# Side-chain substitutions in a minibinder against an ArsR-type helix-turn-helix domain

A surface rich in lysine and arginine poses a chemical problem: its charges are well solvated, and a binder must repay the cost of displacing that water. The target, an HTH arsR-type domain-containing protein from Thermococcaceae, presents such a surface across helices, strands and a loop. The starting design is a helical minibinder of 81 residues. All structures and changes in binding described here come from computation, not measurement.

Target sequence: MEELKEIMKSHILGNPVRLGIMIFLLPRRKAPFSQIQKVLDLTPGNLDSHIRVLERNGLVKTYKVIADRPRTVVEITDFGMEEAKRFLSSLKAVIDGLDL

Starting design: MNEELLKEGTKEGLKYAGDNEDLQNAIYNLMDIVADKDLKYLEEYGSELVNDPQIQKEYGVDKKTLEKIVNHAKSVYKKMQ

The two are predicted to dock like this:
């Protein structure tokens, strides 16, 4: 039950949208805001709100680039990778105990 | 042509932001939506920026500034039509 308590403490990553963003970024390291928006089917305002929370907590960073068009790039930090993996490991342990 | 309109529109929009990173991010996000020609999301994001007092508080700006940024993005959208 320690893993369940860890999941319940995780108010940042316990949000399904923010967890989805972190899972999307784990194998990619970084992605444009517009790509995250479209793949996860989020409104721009909803995504912006969640990215702010993630960045304030050090889980991602954002920066601006201009290439073919202006973009905000969202990049998972090393700390964010560690925190996401810890949360997912706890979730996996709980799921394994449920015998689904 | 559309690439140049987007680059110039972004530069002009950033004049409203100065050193305010929240406004800079909003301008980049608005211009990215304009580049996708997604009028539905342009109007939705614009309304969220202008009509949410919590955004005014978090960004440290008034509604008038947010209206200028959104109207600027809409003007770039119109030029691309």
């Amino acid at each position: 039950m320690e893993e369940l308590k860890e999941i319940m403490k995780s108010h940042i990553l316990g949000n399904p949208v923010r967890l989805g963003i972190m899972i999307f970024l784990l194998p990619r390291r970084k992605a444009p805001f517009s790509q995250i928006q479209k793949v996860l089917d989020l409104t721009p305002g909803n995504l912006d709100s969640h990215i702010r929370v993630l960045e304030r907590n050090g889980l991602v960073k954002t920066y601006k680039v201009i290439a073919d068009r202006p973009r905000t790039v969202v990049e998972i930090t090393d700390f964010g990778m560690e925190e996401a993996k810890r949360f997912l490991s706890s979730l996996k342990a709980v799921i394994d105990g449920l015998d689904l | 042509m559309n690439e140049e309109l987007l680059k110039e529109g972004t530069k002009e929009g950033l004049k409203y932001a100065g050193d305010n990173e929240d406004l800079q991010n909003a301008i980049y996000n608005l211009m990215d939506i304009v580049a996708d020609k997604d009028l539905k999301y342009l109007e939705e994001y614009g309304s969220e920026l202008v009509n949410d007092p919590q955004i005014q508080k978090e960004y440290g700006v008034d509604k008038k500034t947010l209206e200028k940024i959104v109207n600027h993005a809409k003007s770039v959208y119109k030029k691309m039509q």

Each mutant is made from and compared with the reference, the best design up to that point. Substitutions are always in the binder.

## Mutant 1

The variant with lysine 7 to tryptophan and alanine 35 to glutamine is expected to bind the target less well. In the reference, Lys7 in helix 1 lies against target Ile66, and Ala35 in helix 2 against target Arg69. Larger side chains may crowd these contacts, but the mutant has no reliable pose to show this.

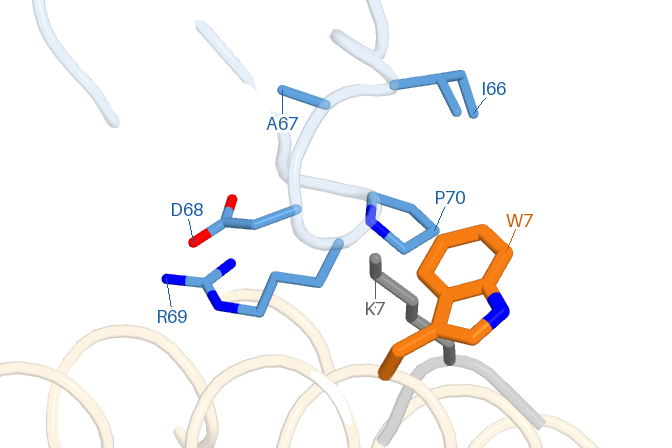
Lysine 7 to tryptophan near target Ile66 to Pro70, with the old side chain gray, the new one orange and target residues blue. In every panel, a dashed line is a polar contact in that particular model; the text goes by what most predictions agree on, which may be fewer bonds.

## Mutant 2

Asparagine 25 to aspartate with tyrosine 45 to isoleucine is predicted to reduce affinity. Asn25 in helix 2 hydrogen-bonds to target Lys64, and Tyr45 in helix 3 rests on target Pro44. Aspartate might be expected to suit a lysine neighbor, but the placement becomes uncertain, and either substitution could be responsible.

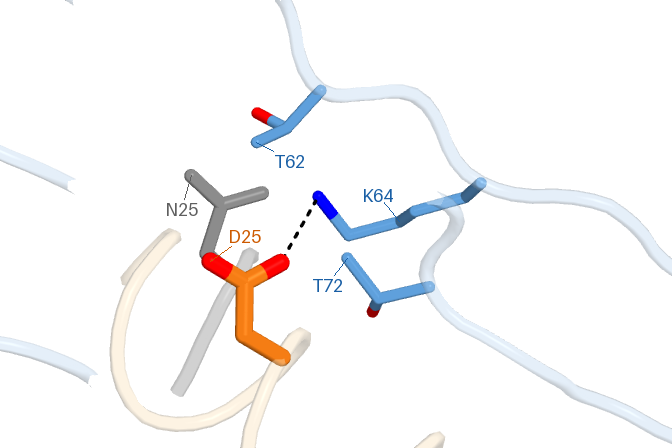
Asparagine 25 to aspartate beside target Thr62, Lys64 and Thr72.

## Mutant 3

Changing asparagine 25 to valine and aspartate 36 to valine seems to hurt predicted binding. Valine can reproduce neither the Asn25 hydrogen bond nor the salt bridges from Asp36, in helix 2, to target Lys38 and Arg69. Losing these polar partners plausibly explains why no dependable complex emerges.

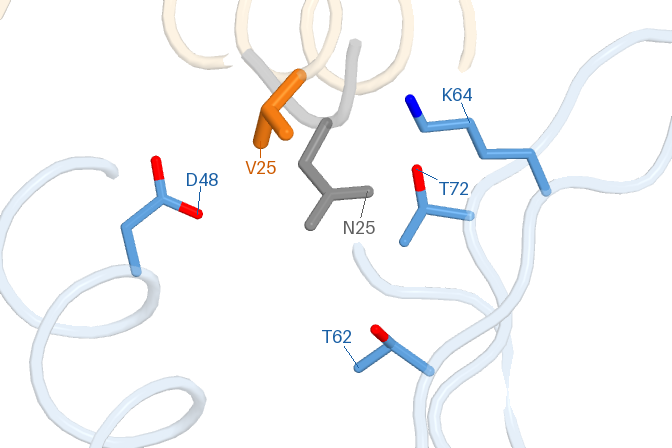
Asparagine 25 to valine with target Asp48, Thr62, Lys64 and Thr72.

## Mutant 4

Tyrosine 28 to aspartate is a large predicted setback. From helix 2, the Tyr28 ring lies against target Lys64, Ile66, Pro70 and Arg71, and without it the pose is unresolved. Despite its positive charges, this patch appears to need a broad side chain that covers its nonpolar carbons.

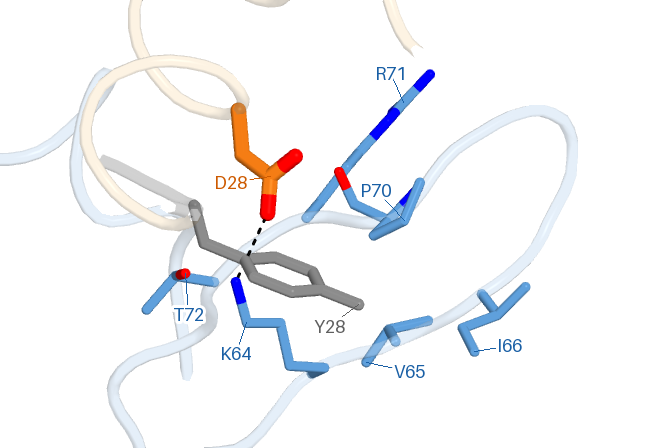
Tyrosine 28 to aspartate among target Lys64, Ile66, Pro70 and Arg71.

## Mutant 5

The glutamate 3 to glutamine variant is predicted to bind more weakly. Glu3 in helix 1 touches target Asp68, so removing its charge might have relieved repulsion. Instead the binder cannot be placed with confidence, a result this contact does not explain.

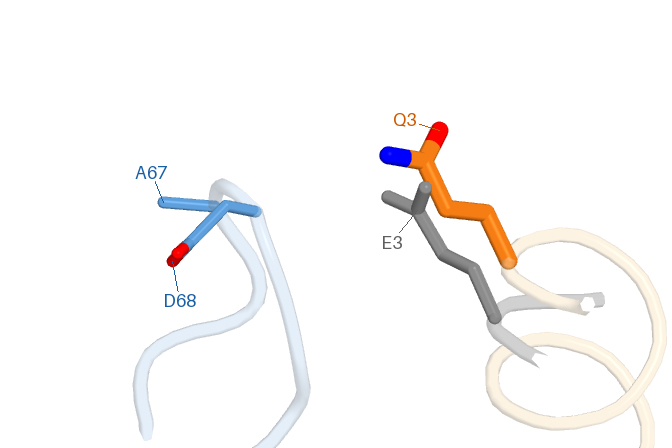
Glutamate 3 to glutamine near target Ala67 and Asp68.

## Mutant 6

Relative to the reference, tyrosine 28 to threonine with glutamate 58 to tyrosine is predicted to lower affinity. No trustworthy pose results. Glu58 in helix 4 only grazes target Arg52, whereas Tyr28 makes broad contact. Threonine, like aspartate, may be too small to replace the ring, although the paired substitution prevents a firm assignment.

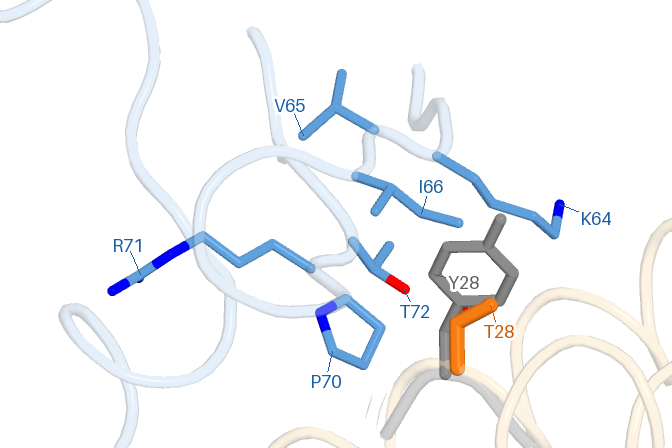
Tyrosine 28 to threonine, overlaid on the earlier design's pose, near target Lys64, Ile66, Pro70 and Arg71.

## Mutant 7

Changing glutamate 48 to aspartate and glutamate 58 to aspartate seems to help predicted binding greatly. Both keep their charge and lose a methylene group. In helix 3, binder Glu48 only brushes target Thr43, Pro44 and Gly45, while the aspartate settles against Pro44. Asp58 trades marginal contact with target Arg52 for proximity to the target's own Asp48, a like charge.

The shorter side chains may allow a closer fit, but these contacts do not account for so large a gain. Both substitutions enter the reference.

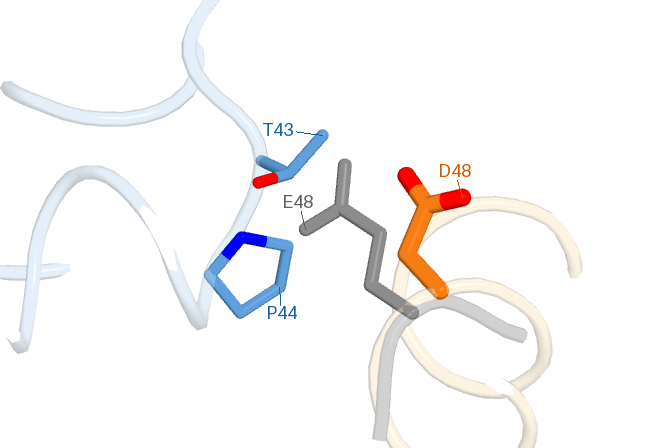
Glutamate 48 to aspartate beside target Thr43 and Pro44, with the old binder overlaid on the new pose.

## Mutant 8

Asparagine 25 to lysine is a predicted improvement. Lys25 keeps the backbone hydrogen bond to target Thr72, gains a hydrogen bond to target Thr62, and lies along target Lys64 and Thr72. Binder Gln24 takes over hydrogen bonding to Lys64, while binder Asp38 loses a salt bridge to target Lys38. Lysine's long chain and terminal amine apparently reach across the strands as asparagine, aspartate and valine cannot. Lys25 is carried forward.

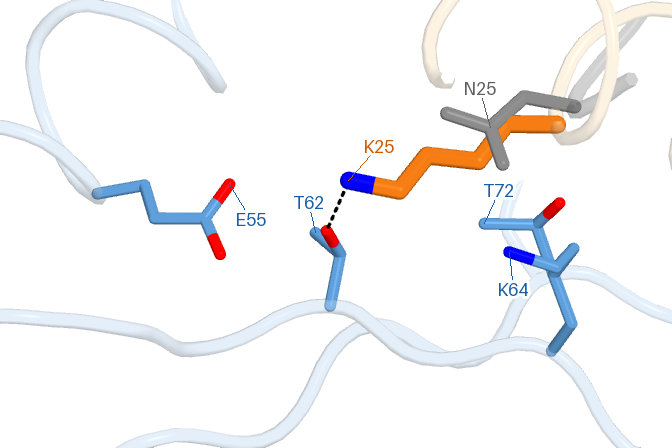
Asparagine 25 to lysine with target Glu55, Thr62, Lys64 and Thr72.

## Mutant 9

The variant with tyrosine 41 to aspartate and glutamate 44 to leucine, both in helix 3, is predicted to bind better. Asp41 preserves the tyrosine's hydrogen bond to target Gln37 and contacts target Pro44 in place of target Lys38. Leu44 skims target Thr43, where the glutamate had no stable partner.

Elsewhere, binder Lys25 gains a salt bridge to target Glu55 and shifts its packing from target Thr72 to Thr62, and binder Ile33 meets target Pro44. Binder Asp32 and Tyr45 lose packing with target Arg71 and Gln37, respectively. The gain may reflect a general reseating and cannot be credited to either substitution alone. Both are retained.

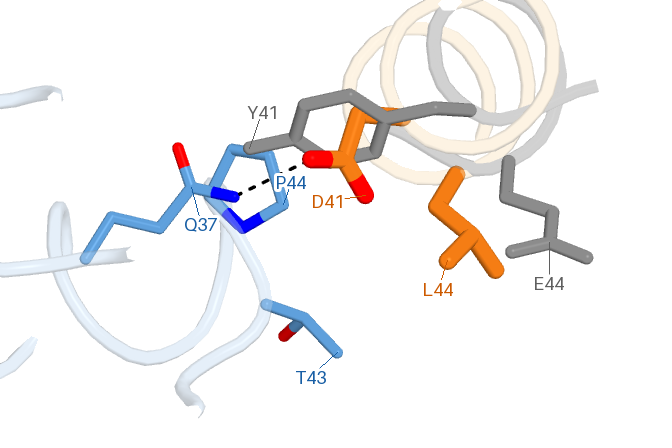
Tyrosine 41 to aspartate and glutamate 44 to leucine near target Gln37, Thr43 and Pro44, with the old binder overlaid on the new pose.

## Mutant 10

Glutamate 21 to phenylalanine is predicted to reduce affinity. Glu21 in helix 2 forms a salt bridge with target Lys64, whereas the phenyl ring finds no lasting contact. Binder Lys25 also loses its packing against target Thr62. The position appears to be useful for its charge.

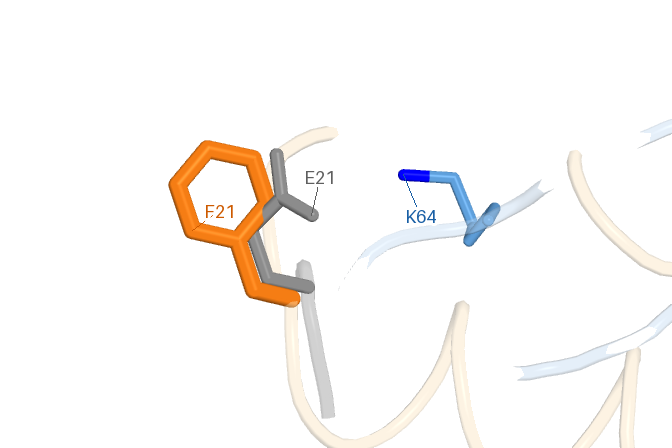
Glutamate 21 to phenylalanine near target Lys64.

## Mutant 11

Changing glutamate 3 to tyrosine and lysine 25 to glutamine seems to hurt predicted binding severely. The binder's position becomes uncertain. Neutral glutamine cannot form the Lys25 salt bridge to target Glu55, but Glu3, beside target Asp68, has already proved sensitive alone, so both may contribute.

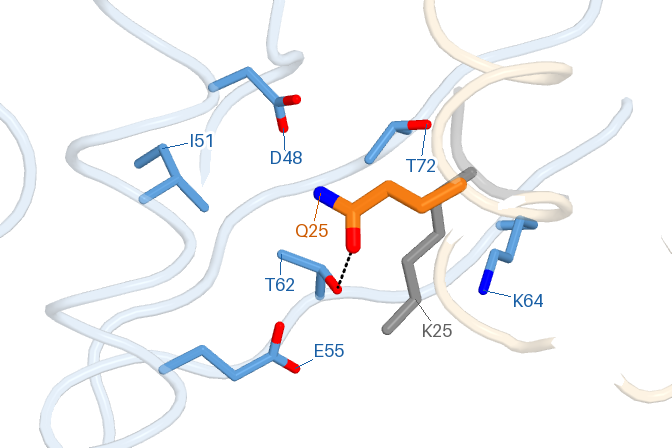
Lysine 25 to glutamine with target Glu55, Thr62, Lys64 and Thr72.

## Mutant 12

Threonine 10 to leucine with alanine 35 to glutamine is a major predicted setback, without a credible pose. Thr10 in helix 1 contacts target Pro70, and Ala35 the adjacent Arg69. Both mutants containing Gln35 fare worse, which suggests limited room beside this loop, although the substitution is never tested alone.

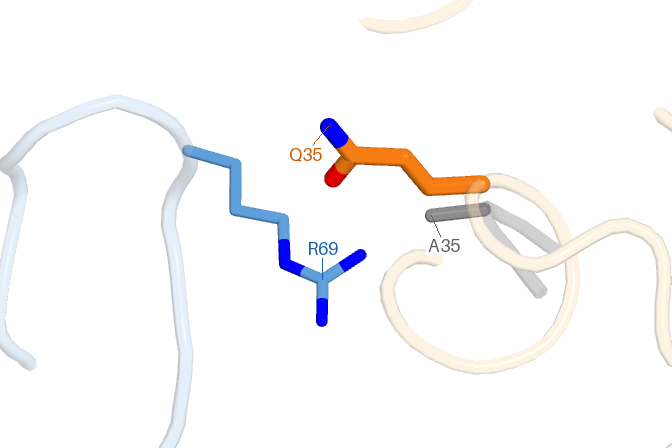
Alanine 35 to glutamine beside target Arg69.

## Mutant 13

The variant with aspartate 32 to isoleucine and leucine 44 to phenylalanine is expected to bind far less well. Asp32 in helix 2 forms salt bridges with target Arg69 and Arg71, a hydrogen bond to target Ser34 and a backbone hydrogen bond to Arg69. Leu44 hardly reaches target Thr43. No reliable complex is obtained, and the missing carboxylate is the likelier cause.

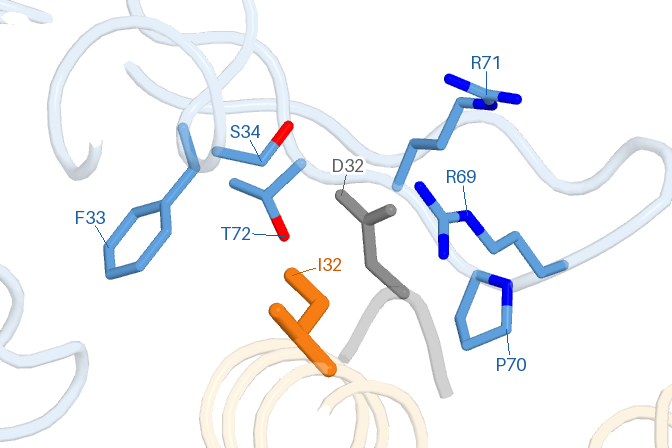
Aspartate 32 to isoleucine among target Ser34, Arg69 and Arg71.

## Mutant 14

Tyrosine 45 to threonine with isoleucine 55 to aspartate is predicted to reduce affinity sharply, leaving the pose undetermined. Tyr45 covers target Pro44, Gly45 and Asp48 and hydrogen-bonds to that aspartate, a span threonine is unlikely to match. Ile55 in helix 4 has no persistent target contact, but a charge there could disturb the binder's fold.

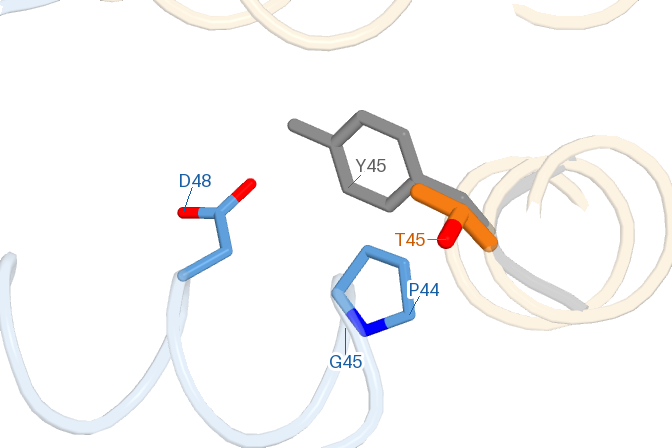
Tyrosine 45 to threonine, overlaid on the earlier design's pose, beside target Pro44, Gly45 and Asp48.

## Mutant 15

Changing asparagine 29 to phenylalanine and aspartate 58 to tyrosine seems to harm predicted binding greatly. In the reference, Asn29 in helix 2 touches target Phe33 and hydrogen-bonds to target Thr72. Asp58 now lies against target Arg52 and forms a salt bridge with target Arg56. The rings add bulk and cannot reproduce these polar pairings, which may explain the lack of a convincing pose.

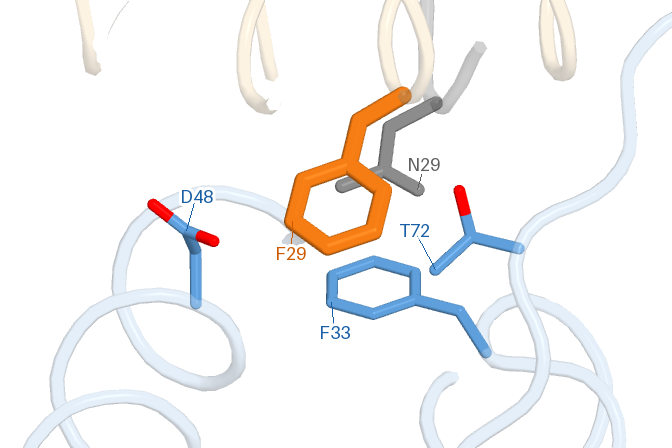
Asparagine 29 to phenylalanine near target Phe33, Asp48 and Thr72.

## Mutant 16

Lysine 25 to serine with methionine 31 to arginine is a large predicted setback. Serine lacks the length and charge to pair with target Glu55. In helix 2, arginine replaces a nonpolar contact with target Pro70 and brings positive charge toward an arginine-rich region. Either could underlie the poorly defined complex.

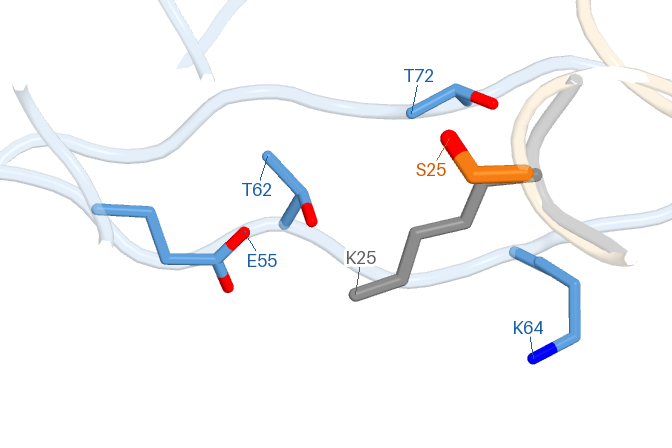
Lysine 25 to serine, overlaid on the earlier design's pose, with target Glu55, Thr62, Lys64 and Thr72.

## Mutant 17

The variant with leucine 6 to methionine and aspartate 58 to glutamate is predicted to bind much more weakly. In helix 1, Met6 rests on target Pro70, where leucine only grazes Arg69 and Pro70. Glu58 still lies against target Arg52, but its salt bridge moves there from target Arg56. These modest changes do not explain the size of the loss. With mutant 7, the result suggests that the shorter acid suits position 58, though neither mutant isolates it.

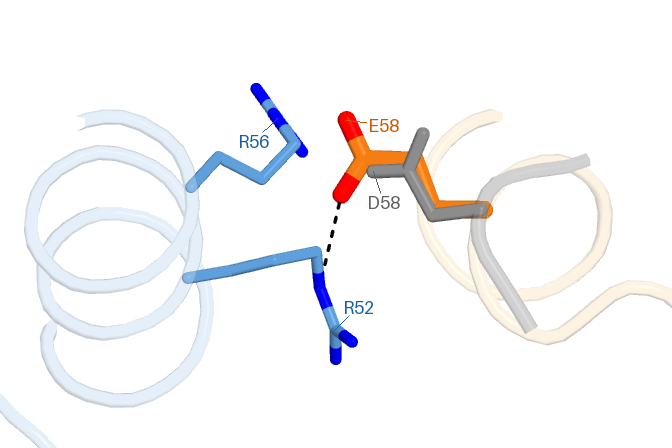
Aspartate 58 to glutamate near target Arg52 and Arg56.

## Mutant 18

Aspartate 32 to tryptophan is predicted to reduce affinity drastically. A bulky neutral ring replaces the carboxylate that links target Ser34, Arg69 and Arg71, and no secure pose remains. This single substitution supports the inference from mutant 13 that the site needs a compact acid.

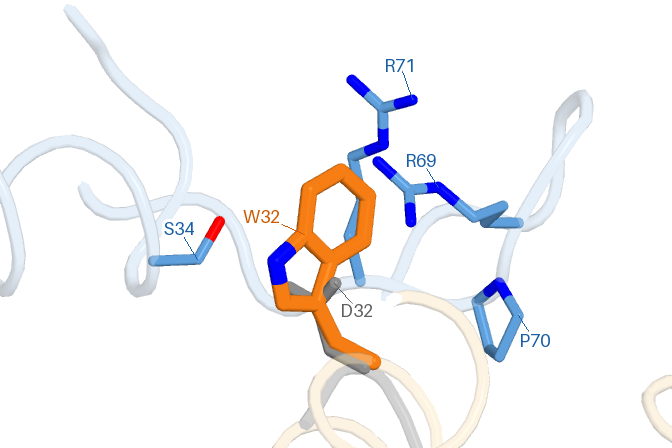
Aspartate 32 to tryptophan among target Ser34, Arg69, Pro70 and Arg71.

## Final design and requirements of the site

The best design is mutant 9, which carries Lys25, Asp41, Leu44, Asp48 and Asp58. It has a confidently modelled interface and is predicted to bind far better than the starting design.

Final sequence: MNEELLKEGTKEGLKYAGDNEDLQKAIYNLMDIVADKDLKDLELYGSDLVNDPQIQKDYGVDKKTLEKIVNHAKSVYKKMQ

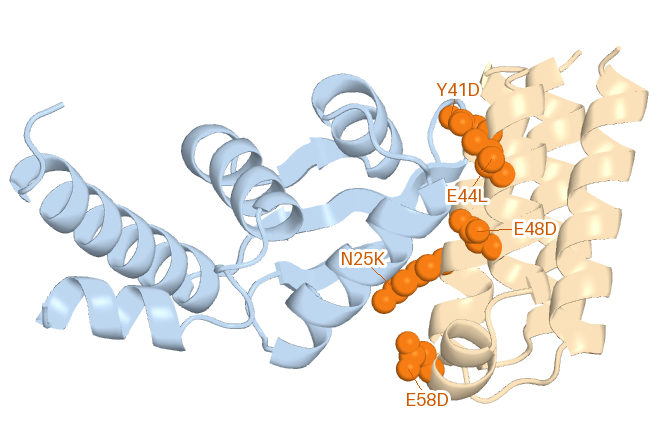
The whole final complex, with the target pale blue, the binder pale orange and side chains that differ from the start as orange spheres.

The predictions favor an interface centered on helix 2, where single substitutions give the clearest evidence. They call for a broad ring at position 28 against target Lys64, Pro70 and Arg71, a compact acid at 32 for target Arg69 and Arg71, and an acid at 21 for target Lys64. At 25 they favor a long, positive side chain that reaches target Thr62 and Glu55. Glu3 in helix 1 is also preferred, for unclear reasons.

Paired substitutions give more tentative support to binder Asp41, Leu44, Tyr45 and Asp48 around target Pro44, and to Asp58 beside target Arg52 and Arg56. They likewise favor keeping binder Asn29, Met31, Ala35 and Asp36. The changes to avoid, on these predictions, are replacing salt-bridging acids with nonpolar groups, shrinking Tyr28 or Tyr45, shortening or neutralizing Lys25, and adding bulk beside target Arg69 and Pro70.